Editing a minibinder against a bS18 acetyltransferase

The target is [ribosomal protein bS18]-alanine N-acetyltransferase from Sutterellaceae.

Target sequence: MQFRSMVPTDLPTVAALSKAADPFGWTLRNFQDAIASGYLMTLVCDDVGAIVGYSVVMQVFDEAELLEIAVDPAYQGRGYGKALLAHTLELTKRRAALKMHLEVRVGNSRARAMYEKAGFVQVGLRKGYYPCDTGREDAVLMCLDRSAD

Starting binder sequence: HMERKVIYADSLDELERKVEEYLRGLGAKEPFNAEELIQEIEAENRRVYIRVQEQPYGKGYKAALHIVELD

Predicted starting complex, target first:
């Protein structure tokens, strides 16, 4: 697998991947705004360079927020998500981030377990934050805090 | 030394009101414009770095504020 920066010509592919991974996920406009804002936009690709997943991070000084992370459903369960998270955390660490924040659906047990193994802890709950097919779903707020290390 | 504040809102108007109230409490005199994704506003001896994020499909809006003390 390979990692590279997202560029504007990637956005139609990334937006389609986002919709496939989460019908309530980020739109093309959201990705355009993120690139224009200078956010850290990362792709993970397979061995032939096909886009498999992405992450979006906003970092200001020593605080970072993982705004989006997704893997193509056809490539899930192959370690791409874990590798993308590890790469993203290392990228922000090299940029002197002391904390990483994220929000995740309460029912996304796989993602929550992955974040916990990486050292994230729950720091809050946002009721009804996410839309879903049956109404709304709560968000767990998590933080990886490296300031004490 | 930096402090982080996150403000959530269901609309741009609500976001603008909440962020402006917070900034005025810090002593800011510059207006905040919720339609600008990236802003820096001075508040007495602090500089507030603001990032606005529109969320898709009913998640509304979020403003991340990073407050940095000036010398």
């Amino acid at each position: 697998m390979q990692f590279r920066s997202m560029v504007p010509t990637d956005l139609p592919t990334v937006a389609a991947l986002s919709k496939a991974a989460d019908p309530f996920g980020w739109t093309l406009r959201n990705f355009q705004d993120a690139i224009a804002s200078g956010y850290l936009m990362t792709l993970v690709c397979d061995d032939v360079g096909a886009i498999v997943g992405y992450s979006v991070v906003m970092q200001v000084f020593d605080e970072a927020e993982l705004l989006e992370i997704a893997v193509d459903p056809a490539y899930q369960g192959r370690g791409y998500g874990k590798a993308l998270l590890a790469h993203t955390l290392e990228l922000t660490k090299r940029r002197a981030a002391l904390k990483m924040h994220l929000e995740v659906r309460v029912g996304n047990s796989r993602a929550r377990a992955m974040y916990e193994k990486a050292g994230f802890v729950q720091v809050g709950l946002r009721k009804g934050y996410y839309p879903c097919d049956t109404g709304r779903e709560d968000a767990v707020l998590m933080c990886l805090d490296r300031s004490a290390d | 030394h930096m402090e982080r504040k996150v403000i959530y809102a269901d609309s741009l108007d609500e976001l603008e009101r909440k962020v402006e109230e917070y900034l005025r409490g810090l002593g800011a005199k510059e207006p905040f414009n919720a339609e600008e994704l990236i802003q820096e506003i001075e508040a007495e001896n602090r500089r507030v770095y603001i990032r606005v994020q529109e969320q898709p499909y009913g998640k509304g809006y979020k403003a991340a504020l990073h407050i940095v003390e000036l010398d």

All structures here are computer models, and every effect on binding is predicted from them rather than measured.

1. What happens when the binder's first strand takes the edit R to L at position 4? Prediction: Predicted affinity is far lower, and the starting design remains the current lead. Binder R4 forms a salt bridge with target E65, hydrogen-bonds to H101 and rests against E63. With leucine, the binder has no reliable placement on the target. A short, nonpolar side chain cannot supply those polar bonds, which probably explains the loss.

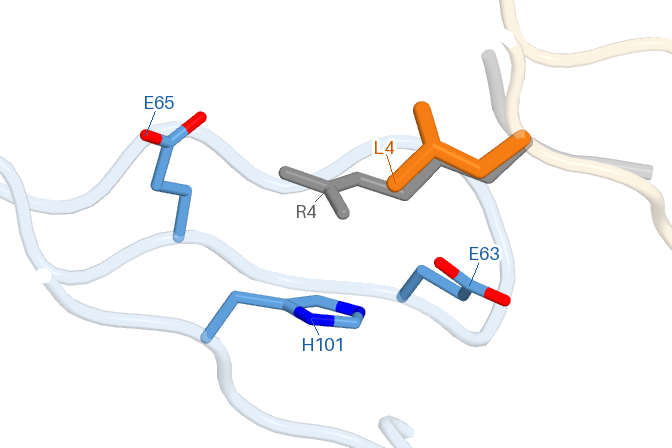
R to L at position 4, with the old side chain in gray, the new one in orange and target E63, E65 and H101 in blue. Here and below, any dashes link polar atoms that lie close in one sampled model; the text follows the consensus of the predictions, so the two can differ.

2. How does K to R at position 62, in the fourth strand, affect binding? Prediction: Predicted affinity increases, and this candidate becomes the current lead. Both side chains form salt bridges with target E65 and E103, though arginine's broad charged group may span them more comfortably. Elsewhere, binder Q53 gains a hydrogen bond to target Y39, and binder K59 and A64 meet target P131 and M58 respectively, while binder R4 leaves target E63.

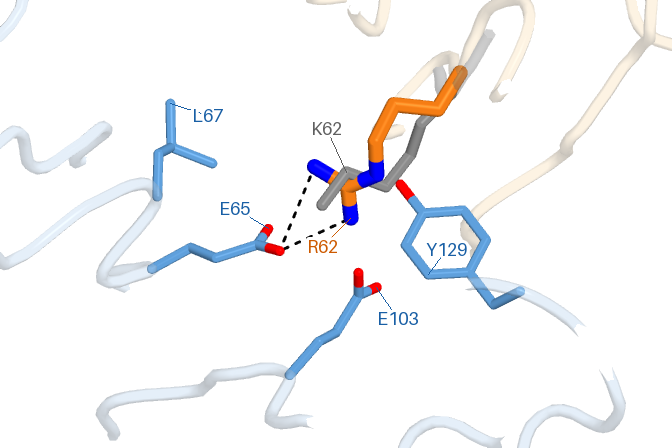
K to R at position 62, beside target E65, L67, E103 and Y129.

3. What follows from H to F at position 66, also in the fourth strand? Prediction: Predicted affinity is about the same, so the current lead keeps H66. Phenylalanine preserves histidine's contacts with target V60 and E63 and also reaches M58. This partly nonpolar patch seems to accept either ring, with no clear reward for the extra contact.

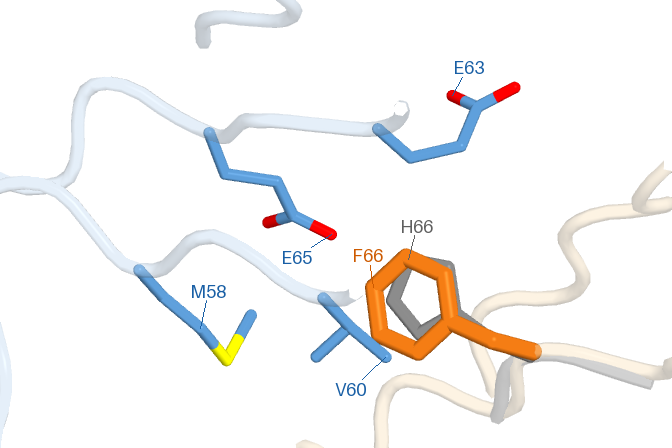
H to F at position 66, near target M58, V60 and E63.

4. What is the combined effect of R to Y at position 4, E to A at 54, P to T at 56 and H to R at 66? Prediction: This is a large predicted loss, and no convincing complex emerges. In the current lead, binder E54 pairs with target R29, P56 lies against target G25 and W26, and H66 touches target V60 and E63. Losing the charge of binder R4 could be enough, as candidate 1 suggests, but the edits cannot be separated.

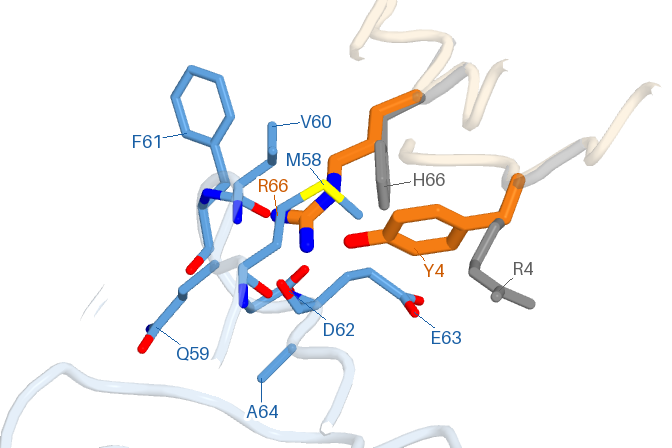
H to R at position 66 and R to Y at 4, overlaid on the earlier pose near target V60, F61 and E63.

5. How does the binder fare with Y to R at position 8, I to L at 38, Q to R at 53 and R to K at 62? Prediction: It is a much poorer predicted binder, with no dependable docking arrangement. Binder Y8 ordinarily hydrogen-bonds to target E103 and leans on R126 and Y129, so an arginine there might be repelled by target R126. The candidate also alters the residues touching target S37 and Y39 and undoes the favorable edit at binder position 62.

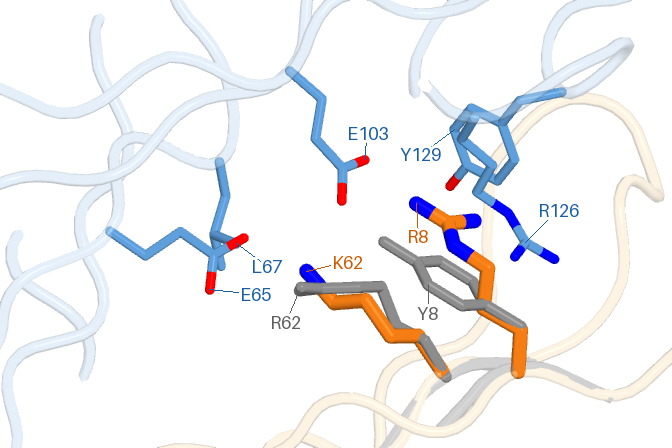
Y to R at position 8 and R to K at 62, overlaid on the earlier pose beside target E65, E103, R126 and Y129.

6. What do Y to V at position 49, in the third strand, and P to M at loop position 56 do together? Prediction: They are predicted to weaken binding greatly, leaving the binder's position uncertain. In the current lead, binder Y49 covers target V60 and F61, while P56 nestles against target G25 and W26. Valine offers less surface and methionine lacks proline's rigidity, so either edit could be responsible.

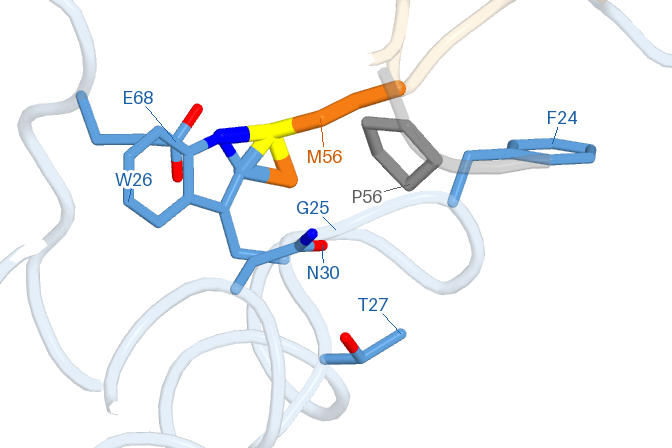
P to M at position 56, near target F24, G25 and W26.

7. What comes of E to L at position 42, Q to L at 53, K to G at 59 and R to K at 62? Prediction: Predicted affinity decreases sharply, and the complex cannot be modelled with confidence. Binder E42 has no consistent target partner to lose. However, leucine cannot reproduce Q53's hydrogen bond to target Y39, and glycine removes the side chain lying along target Y129, Y130 and P131. These changes may compound the cost of giving up binder R62.

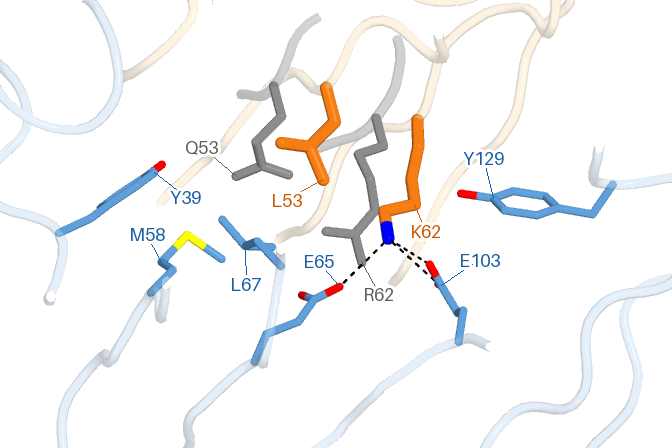
R to K at position 62 and Q to L at 53, with target Y39, E65, L67 and E103.

8. Where do M to F at position 2, R to E at 4, K to L at 59 and H to N at 66 take the design? Prediction: Predicted affinity is much lower, and no trustworthy bound arrangement appears. Glutamate at binder position 4 would face target E65 with a like charge, making it a natural suspect. The other edits change residues touching the target's V60, F61 and E63 patch and its Y129 to P131 loop, so they may contribute.

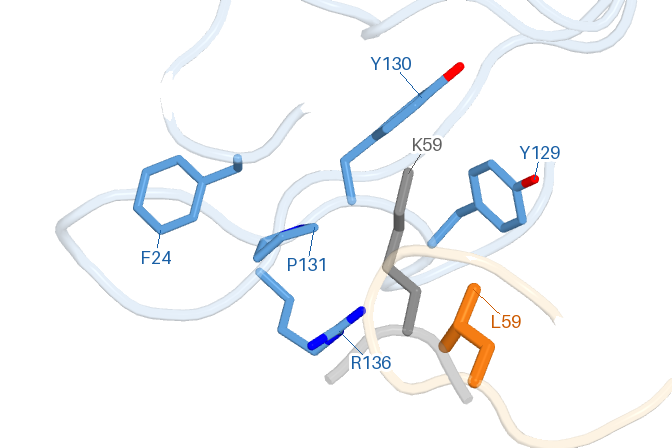
K to L at position 59, beside target F24, Y129, Y130 and P131.

9. What results from R to K at position 4 with A to K at 64? Prediction: The pair brings a large predicted loss and no well-defined complex. Lysine keeps the charge of binder R4 but may not reach both target E65 and H101. Binder A64 sits against target M58, where a long, charged side chain may fit poorly. Whether lysine alone could serve at position 4 remains open.

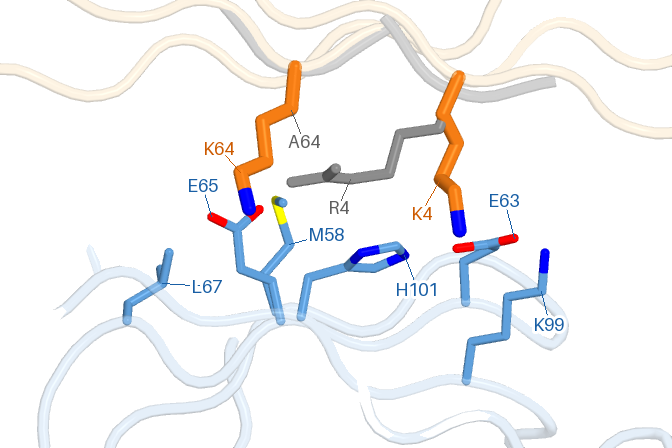
R to K at position 4 and A to K at 64, overlaid on the earlier pose near target M58, E65 and H101.

10. How does binding respond to N to G at position 45, Y to K at 57, G to A at 58 and H to F at 66? Prediction: Predicted affinity is far higher, and all these edits pass into the current lead. Binder Y57 touches target F24, G25 and T27, whereas K57 forms salt bridges with target D22 and E68 and lies against F24 and Y130. Binder A58 meets target Y129, F66 adds target M58, and position 45 still has no regular partner. The new charge pairing is a plausible main cause, since F66 alone changes little, but no candidate isolates it.

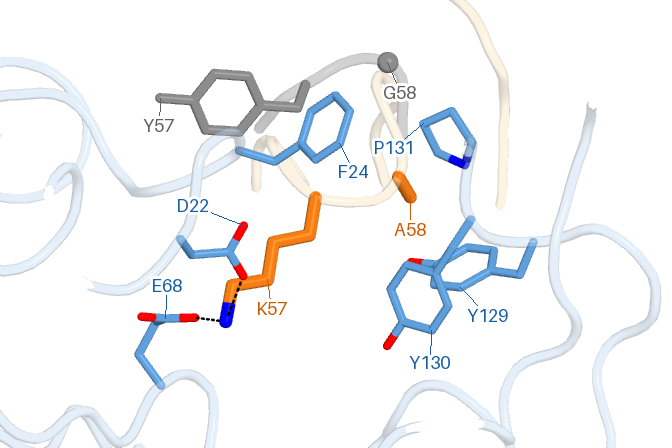
Y to K at position 57 and G to A at 58, with the old binder overlaid on the new pose near target D22, F24, E68 and Y129.

11. What happens with Y to Q at position 8 and K to W at 57? Prediction: This candidate is a far poorer predicted binder than the current lead. Binder Q8 hydrogen-bonds to target R126 and Y129 but lacks tyrosine's bond to E103. Binder W57 contacts target W26, Y129 and Y130 while giving up the salt bridges to D22 and E68, and neighboring binder A58 and K59 also lose contacts. The new interactions apparently cannot replace the old ones.

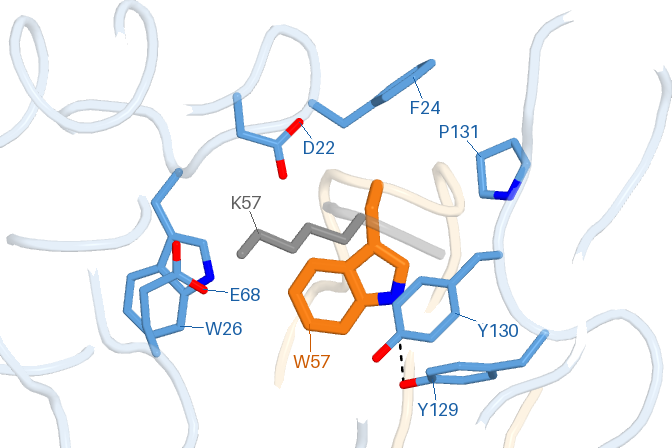
K to W at position 57, among target D22, W26, E68, Y129 and Y130.

12. What is the effect of V to Y at position 52 and V to I at 68, both in strands? Prediction: Predicted affinity decreases, so both valines stay. Binder position 52 only grazes target Y39 with either side chain, while I68 makes fuller contact with target F61. Elsewhere, binder Q53 leaves target L67 and binder A64 leaves target M58. The added bulk may disturb the fit, but the contacts give no clear explanation.

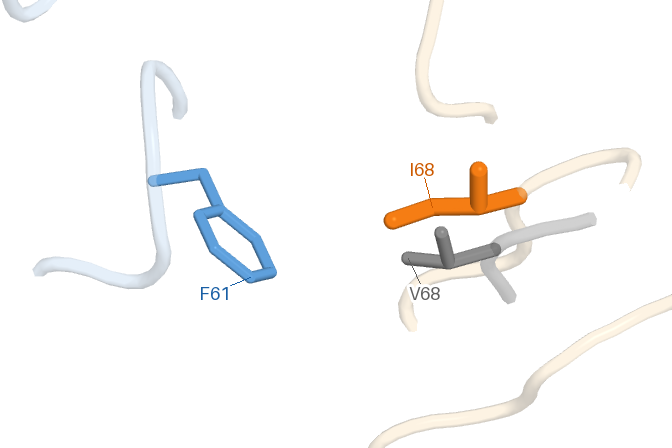
V to I at position 68, next to target F61.

13. How do Q to Y at position 55, P to M at 56, A to M at 58 and R to N at 62 play out? Prediction: They are predicted to weaken binding substantially. The binder shifts, placing its Y55 against target M58 and L67 and its own new M58 against target F24 and Y130. Binder M56 only brushes target W26, and N62 exchanges the salt bridges for a hydrogen bond to target Y129. Binder Y8 and Q53 also lose their hydrogen bonds, suggesting that the new packing comes at a cost across the interface.

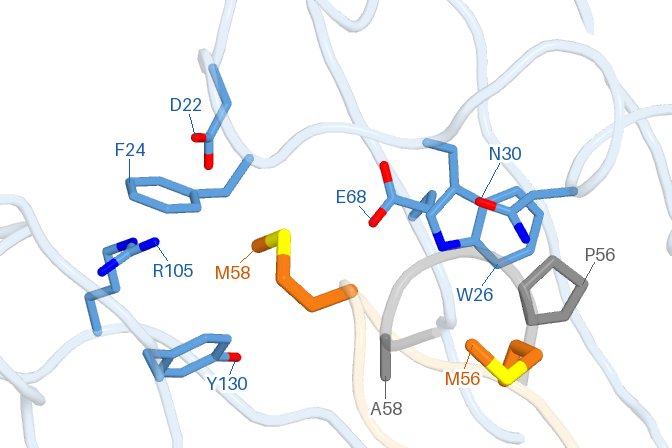
A to M at position 58 and P to M at 56, with the old binder overlaid on the new pose near target F24, W26 and Y130.

14. What do Q to F at position 53 and A to Y at 58 bring? Prediction: The result is a predicted loss, and neither edit is kept. Binder F53 touches target W26 and L67 but cannot hydrogen-bond to Y39. Binder Y58 reaches target Y130 as well as Y129, while K57 loses contact with target F24. The missing hydrogen bond or a crowded loop could outweigh the added aromatic surface.

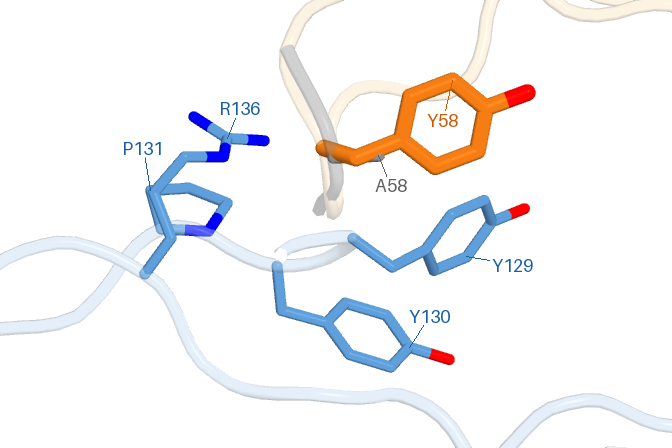
A to Y at position 58, near target Y129, Y130, P131 and R136.

15. How does A to T at position 64, in the fourth strand, compare with the current lead? Prediction: Predicted affinity is essentially unchanged, and A64 stays. Either residue rests on target M58, so there seems to be room for a modestly larger side chain. Binder Q55 gains a hydrogen bond to target E103, and Q53 moves its packing from target L67 to Y39, without evident net benefit.

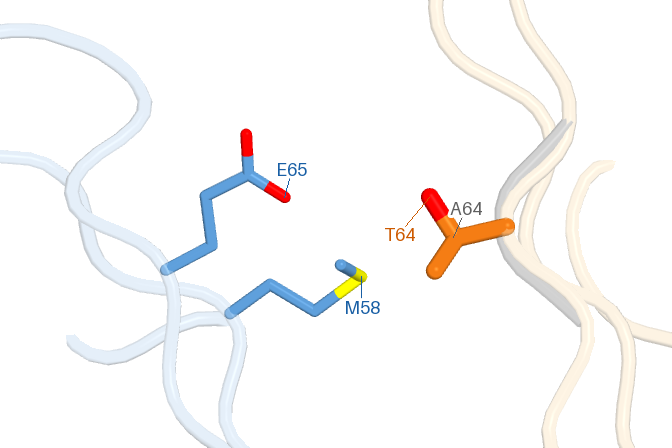
A to T at position 64, beside target M58 and E65.

16. What follows from K to L at position 59 with R to Y at 62? Prediction: Predicted affinity holds about level, and the current lead stands. Binder L59 touches target F24 and P131 just as lysine does, suggesting that this contact relies on the hydrocarbon chain. Binder Y62 gives up the salt bridges to target E65 and E103 and settles against M58 and L67. Nonpolar contact may compensate for the lost charge pairing, although the two edits could also offset each other.

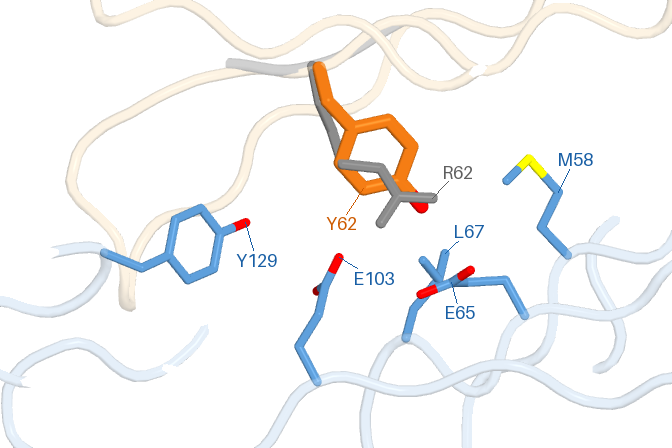
R to Y at position 62, among target M58, E65, L67 and E103.

17. What comes of Y to M at position 8, L to M at 37, Y to M at 49 and K to L at 57? Prediction: Predicted affinity decreases steeply, and the binder finds no reliable seat. Methionine cannot replace binder Y8's hydrogen bond to target E103, nor can leucine pair with target D22 and E68. Those losses are likely contributors, though binder L37 and Y49, which touch target D33 and F61 respectively, may matter too.

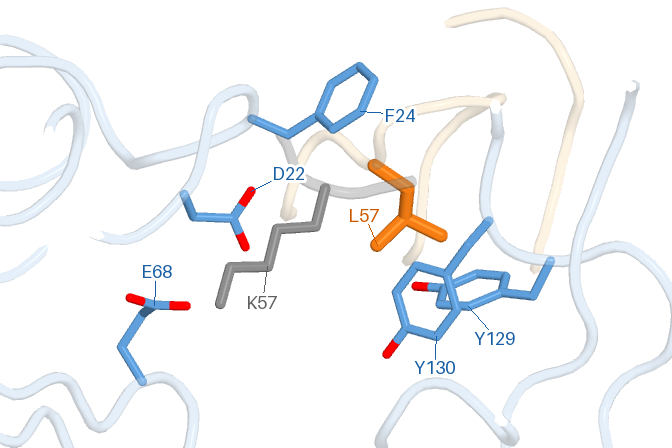
K to L at position 57, overlaid on the earlier pose near target D22, F24, E68 and Y130.

18. How does the design fare with I to V at position 38, in the second strand, and R to H at 51, in the third? Prediction: It is a better predicted binder and becomes the current lead. Binder V38 keeps isoleucine's contact with target S37. Binder H51 retains arginine's contacts with target M58 and V60 and also touches and hydrogen-bonds to Y39. A compact polar ring seems suited to this edge of a nonpolar patch, though neither edit is tested alone.

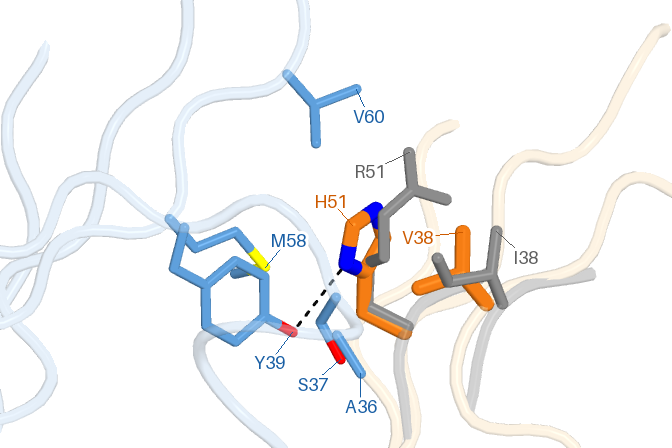
R to H at position 51 and I to V at 38, with target S37, Y39, M58 and V60.

Candidate 18 is the best design overall, with a confidently modelled interface and far higher predicted affinity than the start. It carries V38, G45, H51, K57, A58, R62 and F66.

Final binder sequence: HMERKVIYADSLDELERKVEEYLRGLGAKEPFNAEELVQEIEAEGRRVYIHVQEQPKAKGYRAALFIVELD

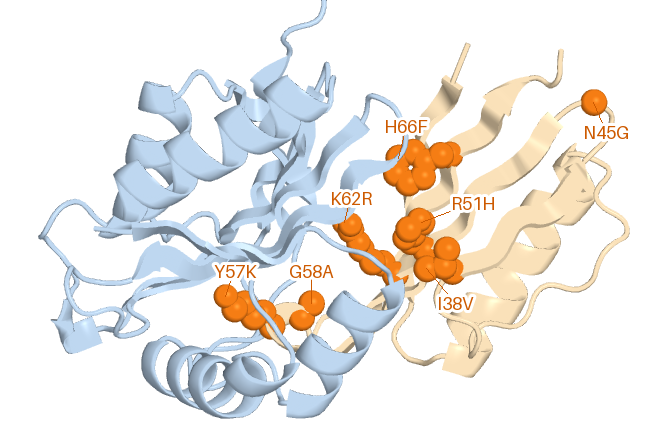
The final complex, with the target in pale blue, the binder in pale orange and side chains that differ from the start as orange spheres.

The predictions favor a binder that meets this target's acidic residues with well-placed positive charges: R4 at target E65, K57 at target D22 and E68, and R62 at target E65 and E103. Position 62 has some latitude, since tyrosine serves about as well when paired with L59. They also favor side chains that both pack and hydrogen-bond, with binder Y8 at target E103 and Y129, and binder H51 and Q53 at target Y39.

Around these, the favored design covers the target's M58, V60 and F61 strand with binder M2, Y49, V68, a small residue at 64 and histidine or phenylalanine at 66. It keeps compact P56 and A58 against target W26 and Y129, and a hydrocarbon chain at 59 against target F24 and P131. The clearest thing to avoid is replacing binder R4. Combined edits also caution against removing Y8 or K57, enlarging positions 56 and 58, or making position 53 nonpolar.